# Interface mutations in a minibinder against a Sphingomonadales polyketide cyclase family protein

Target sequence: MRFTAPFGLAMIGGAALAAAAPADAEVVSASAGAFEISRSITAPVTPDAAYGALGHVGRWWSSAHSYSGNAANMTLNLHAGGCFCEKLADGGSIEHMRVIAARPGRLLRLSGALGPLQAEAVAGVMSWTLTADPAGVRIVQTYSVSGHIRGGAGKIAPAVDQVMGEQLQRLADYLRAARTP

Starting binder sequence: MTEEEIQEAEKELLEGLKKTKNLDEMQMALMFFWDKAKQKSPDPTPHVGFSPEEFDRINEVIQKFRRENFP

In silico complex, binder last:
Amino acid sequence: MRFTAPFGLAMIGGAALAAAAPADAEVVSASAGAFEISRSITAPVTPDAAYGALGHVGRWWSSAHSYSGNAANMTLNLHAGGCFCEKLADGGSIEHMRVIAARPGRLLRLSGALGPLQAEAVAGVMSWTLTADPAGVRIVQTYSVSGHIRGGAGKIAPAVDQVMGEQLQRLADYLRAARTP
Amino acid sequence: MTEEEIQEAEKELLEGLKKTKNLDEMQMALMFFWDKAKQKSPDPTPHVGFSPEEFDRINEVIQKFRRENFP
């Protein structure tokens, strides 16, 4: 058994399964018009605390992956219809995604073509699913995109997965720094 | 990284950014730049394979380009 990826990265050999602990899946699927990515982390806080931290997106999202250059310009309102939005210096704004389901301590689901994908004719759905874990909380982040992506979904999916994986890791680091010993 | 290596990374970054026509293309180019940088350093750090100082330096290049080209 040579890999955890479904894409013919054939050089991911059987050594990939020597890391028996990681539950992370990366690019789950990709085709010319669609991709799905999924990653997970655990953190030593309650599901309710982790859920609330999602709303402080400006404190953990990377400024390197922002339109304004400053993650503090980002907001995420934790209710259906809430905006995951970014203010721009010229008075403009970006809607990265809109909340379509919010279940405190359990689920936040968003619709939209996050970041630069919004210039493509696509639909996207992202979710953070939170469950209690003996070590605190397990958070599963998924992102699924379908539509017309110039250059093809298979080309962009690995880069999207890396960006989204970094953001999930930043969330985990934020949660770990916020815990009380 | 040596000073020469970070200067080459900065040059490659700017060459890629100069091809972009708008913020969407710029963000796409940045996504590929960071993905490439991460492949060179498999450590899952928030700085994508750069030291904090190196990351700040790279980010300053990005912010300056954004201000000058897409205010």

The target is a Sphingomonadales protein annotated as polyketide cyclase / dehydrase and lipid transport. The site comprises a target loop, S62 to G69, and helical surfaces around P116 to A119 and K155 to D173. The 71-residue binder lays helix 2 across both parts, while helix 3 meets the loop. All structures and outcomes here come from a predictive model, not from measurement, and real binding may differ.

Each mutant is compared with the parent sequence, meaning the best design up to that point. Residues belong to the binder unless assigned to the target.

## Polar positions on the binder helices

R66P, in helix 3, leaves the ranking about the same. R66 hydrogen-bonds to the backbone of target S66 and Y67 and rests against target S68, whereas proline keeps no steady contact. Elsewhere, W34 and Q63 lose contacts with the target loop, P46 and N59 reach target Q169 and A64 respectively, and K38 nears the like-charged target R39. The gains may offset the losses, and the parent sequence is retained.

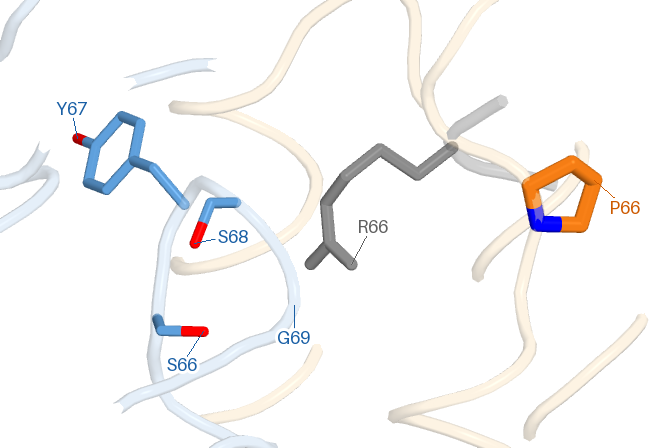
R66P beside target S66 to G69, with the old side chain in gray, the new one in orange and target residues in blue. Dashes in these pictures mark polar contacts in a single prediction; the text follows the consensus of the predictions, so the two can differ.

With K38Q, in helix 2, predicted binding is essentially unchanged. Lysine lies against target Q162, and glutamine preserves that contact while adding a hydrogen bond to it. Such a bond may gain little because both amides could otherwise bond to water. K38 stays.

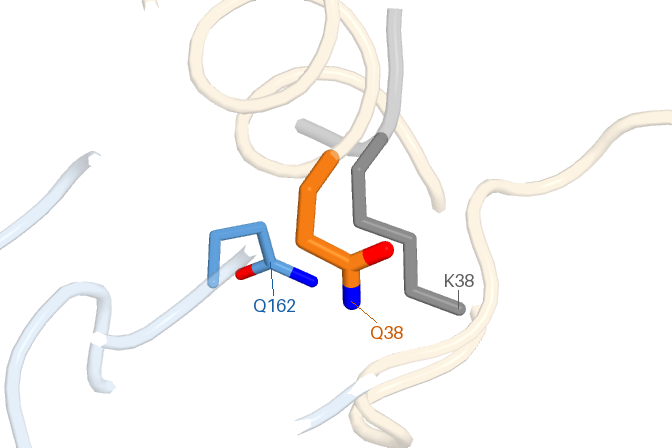
K38Q beside target Q162.

D24W, early in helix 2, is predicted to destabilize the complex greatly. Aspartate hydrogen-bonds to target Y67 and sits against target A119, but the mutant cannot be placed reliably on the target. The indole probably cannot replace the carboxylate as an acceptor and may be too large for the space.

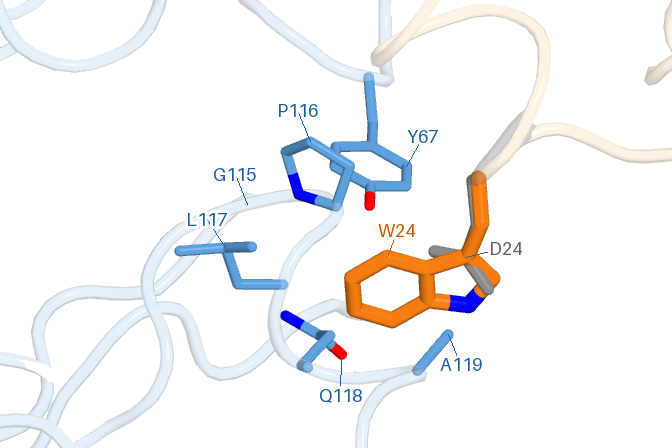
D24W overlaid on the parent pose, with target Y67 and G115 to A119.

The helix 3 mutant R66N ranks far lower. The arginine's bonds to the target loop backbone give way to an uncertain binding arrangement. Asparagine has less reach and no charge, but proline also lacks these features and is tolerated, so the contacts do not explain the difference.

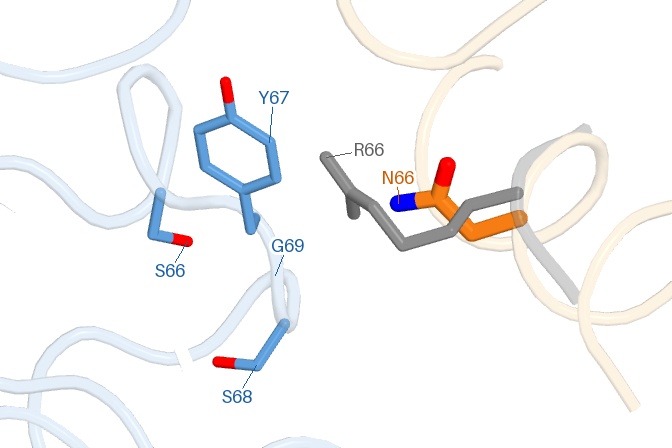
R66N overlaid on the parent pose, with target S66 to G69.

E15K, in helix 1, is computed to be roughly neutral. Neither side chain makes a persistent contact with the target, which plausibly explains why reversing the charge matters so little. The mutation is not kept.

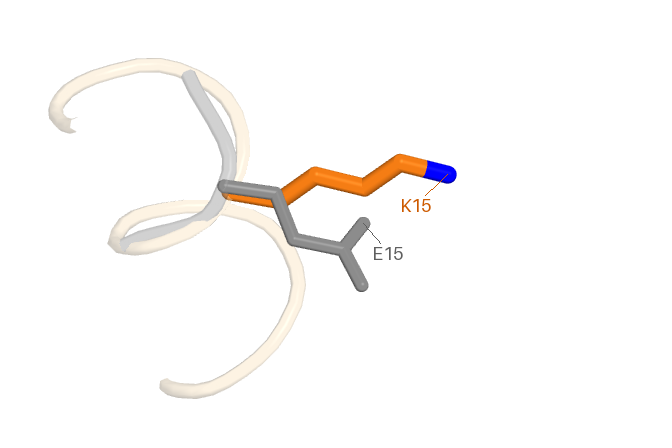
E15K, with no target residue near enough to be drawn.

Combining D24F and Q27H in helix 2 makes the design much less likely to bind, by the model. In the parent sequence, D24 bonds to target Y67, while Q27 bonds to the backbone of target S66 and lies against target Y67 and P116. The mutant has no well-defined placement. The two rings may disrupt this polar arrangement, although their individual effects cannot be separated.

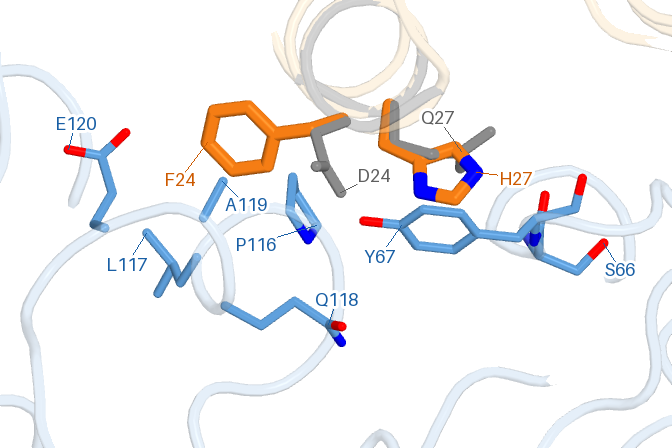
D24F and Q27H overlaid on the parent pose, with target S66, Y67 and P116 to E120.

For D24Y alone, predicted binding is far weaker. The model again finds no dependable orientation for the binder. Tyrosine can form hydrogen bonds, but its hydroxyl sits at the end of a long, rigid ring, probably in the wrong place to reproduce the aspartate's bond to target Y67.

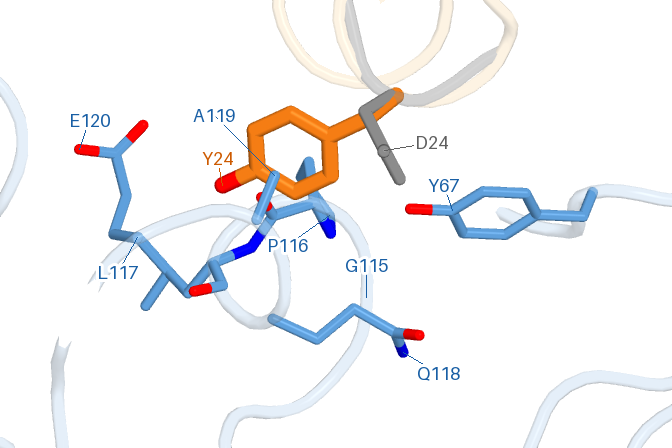
D24Y overlaid on the parent pose, with target Y67 and G115 to E120.

Pairing D24Y with Q27S is computed to be strongly unfavorable. The contacts of D24 and Q27 around target Y67 have no reliable counterpart in this poorly defined complex. A smaller neighbor one helical turn away thus does not rescue the tyrosine, which suggests that the difficulty lies at position 24 itself. The starting design remains the parent sequence.

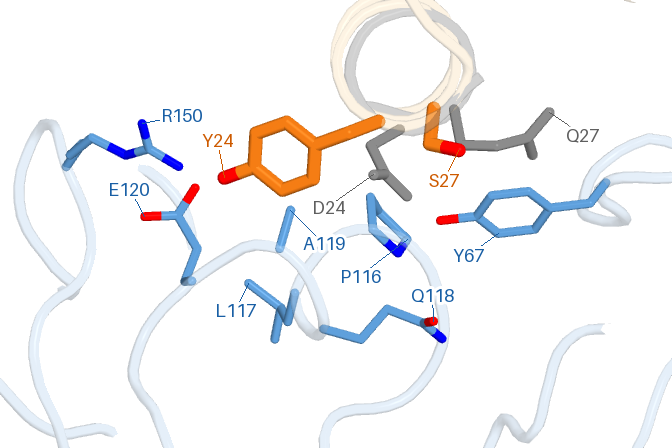
D24Y and Q27S overlaid on the parent pose, with target Y67, P116 to E120 and R150.

## Nonpolar contacts and the connecting loop

F55Y, in helix 3, ranks higher and is carried forward. Phenylalanine rests against target A64, whereas tyrosine hydrogen-bonds to target S62, and P46 also comes against target Q169. The likely benefit is that the added hydroxyl finds a polar partner while the ring keeps its shape.

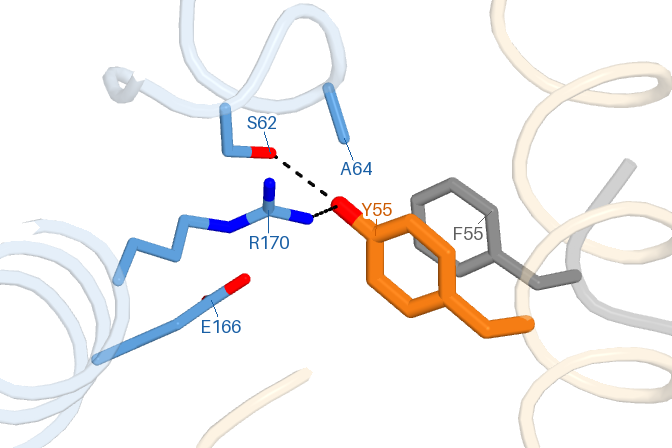
F55Y among target S62, A64, E166 and R170.

Together, L23P and M31K in helix 2 are predicted to destabilize the complex severely. L23 lies against target Y67, and M31 covers a hydrophobic patch formed by target I156, A159, V160 and V163. The mutant's position on the target is uncertain. Proline may disturb the helix, and lysine would bring a charge into nonpolar surroundings, but neither mutation is tested alone.

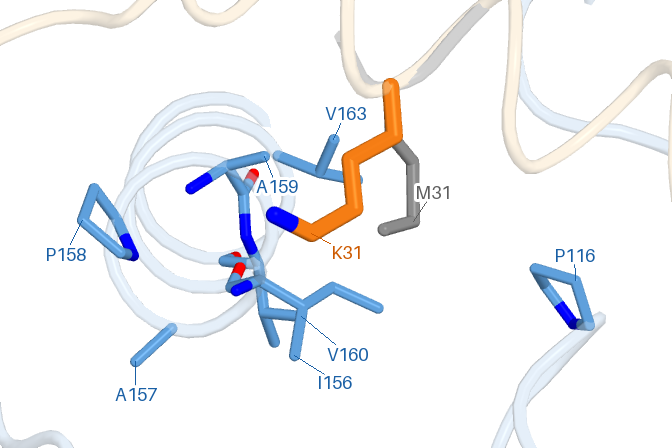
M31K overlaid on the parent pose, with target P116, I156 to V160 and V163.

P46Q, in the binder loop between helices 2 and 3, ranks about level with the parent sequence. Glutamine gives up the proline's contact with target Q169. Meanwhile, H47 gains a hydrogen bond to target D173, and W34 and Y55 both meet target A64. This appears to be an even exchange, and P46 is retained.

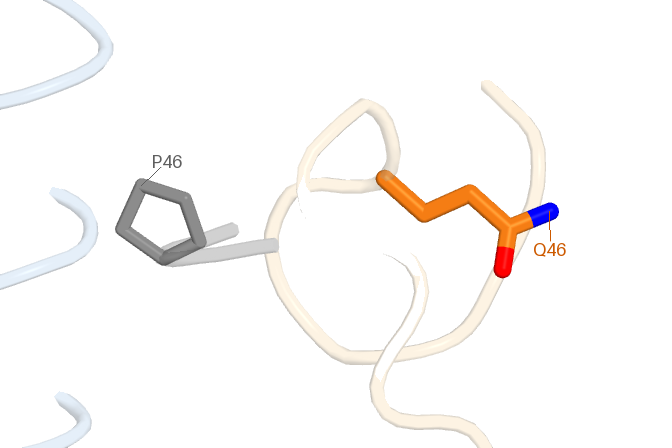
P46Q with the parent binder overlaid on the mutant pose, and no target residue near enough to be drawn.

With W34F, in helix 2, predicted binding is much stronger, and the mutant becomes the parent sequence. Tryptophan contacts target H65, while phenylalanine contacts both A64 and H65 of the target. Y55 also settles against target A64, H47 forms a backbone hydrogen bond with target Q162, and P46 leaves target Q169. The smaller ring may fit the target loop more closely and let nearby residues seat better.

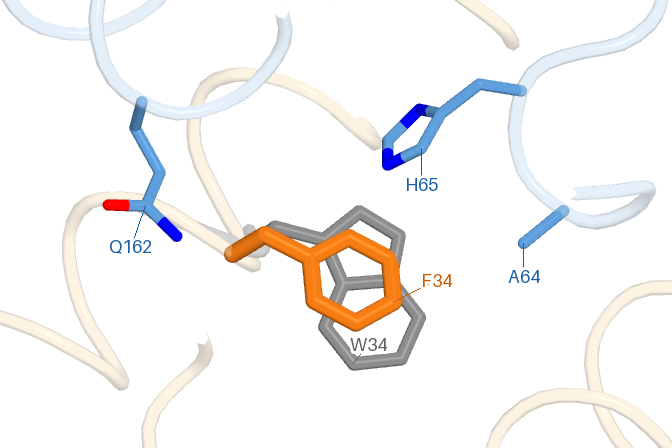
W34F beside target A64, H65 and Q162.

F32R, also in helix 2, ranks far lower. Phenylalanine lies across target K155, I156 and A159, whereas arginine only grazes the last of these, and D35 loses contact with target Q162. A charged group is probably a poor substitute for the ring on this largely nonpolar surface, especially next to a target lysine.

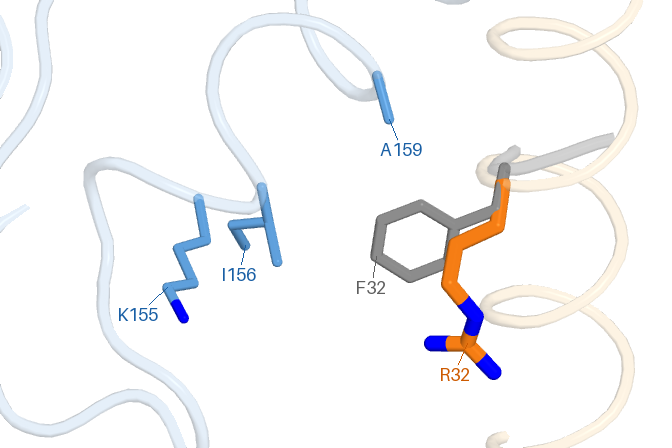
F32R beside target K155, I156 and A159.

The combination of L30T in helix 2 and V48T in the binder loop is computed to be favorable, and both mutations are kept. Position 30 only brushes target A64 and H65 before and after, and position 48 stays against target E166. N59 gains a contact with target A64, while D35 loses one with target Q162. Threonine resembles valine in shape and may better suit an acidic neighbor, but the contacts do not reveal which mutation is responsible.

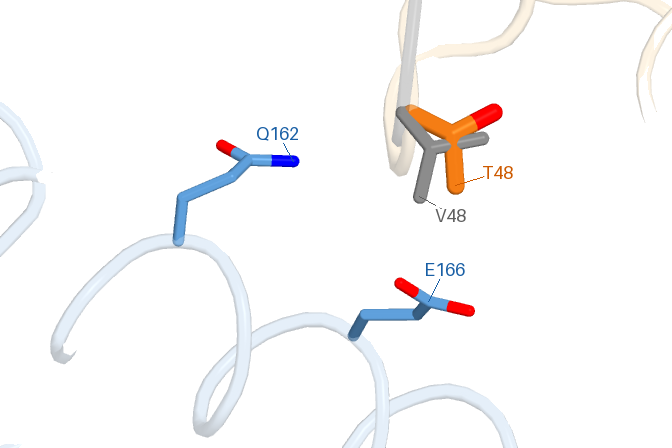
V48T beside target Q162 and E166.

## Helix 3 against the target loop

A mutant carrying I62V and R66V is far less likely to bind, by the model. V62 meets target A64 more fully than isoleucine does. V66 still touches target S68, but lacks the arginine's bond to its backbone and the contact with target G69. Q63 loses its bond to target S63, and D35 and Y55 lose packing, although D24 and Q27 gain contacts with the target loop. Weaker anchoring of helix 3 may contribute, but the mutations are not separated, and the earlier R66P mutant shows that losing the arginine is not always costly.

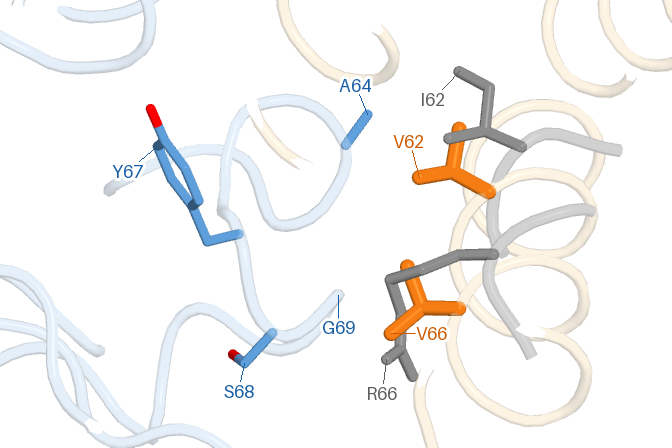
I62V and R66V beside target A64 and Y67 to G69.

N59L makes little difference to predicted binding. Asparagine touches target A64, and leucine extends this contact to target S63. Hydrogen bonds to the target backbone shift, with Q63 moving from target S63 to G69 and R66 from target S68 to S66, while H47 meets target E166. The loop seems to offer comparable alternative partners, and N59 stays.

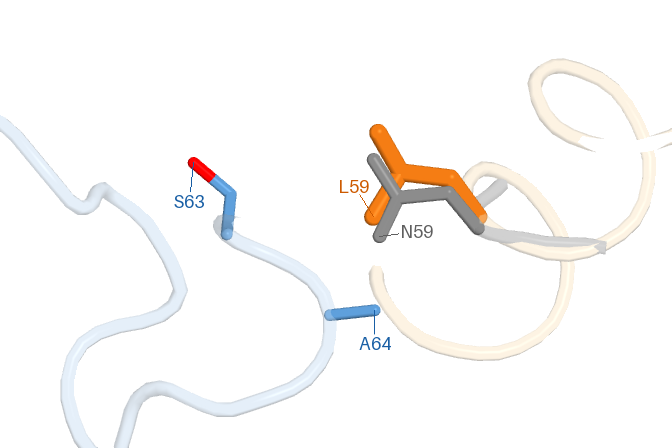
N59L beside target S63 and A64.

## The whole interface

The best design carries L30T, W34F, V48T and F55Y. It ranks far higher than the starting design, and its interface is predicted with confidence.

Final binder sequence: MTEEEIQEAEKELLEGLKKTKNLDEMQMATMFFFDKAKQKSPDPTPHTGFSPEEYDRINEVIQKFRRENFP

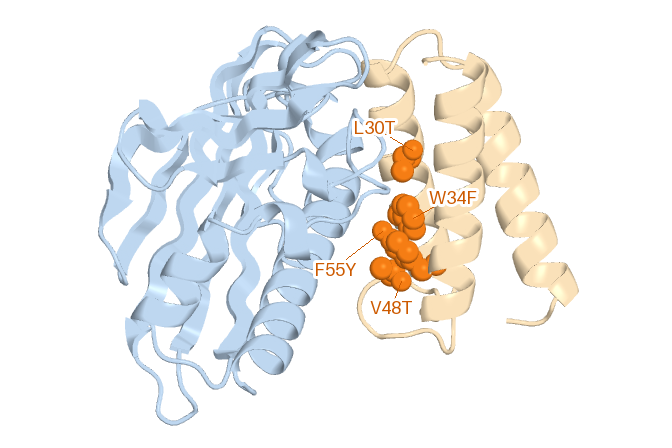
The final complex, with the target in pale blue, the binder in pale orange and side chains that differ from the start as orange spheres.

The predictions favor a binder whose helix 2 presents nonpolar side chains, here M28, M31 and F32, to the target patch of P116, I156, A159, V160 and V163. Beside them, L23 rests on target Y67, and the polar D24 and Q27 supply hydrogen bonds to the target loop. At position 34, phenylalanine is preferred to the larger tryptophan against target A64 and H65.

Around this core, the model favors side chains that can form hydrogen bonds. Tyrosine is preferred at position 55, where it bonds to target S62 and E166 in the final design. Q63 and R66 engage the backbone of the target loop, and threonines at positions 30 and 48 are supported as a pair. The mutations tried at positions 15, 38, 46 and 59 matter little.

The predictions argue against aromatic residues at position 24, arginine at 32, and proline at 23 combined with lysine at 31. They also favor keeping R66, since proline there brings no gain, and both R66N and the I62V and R66V pair rank far lower.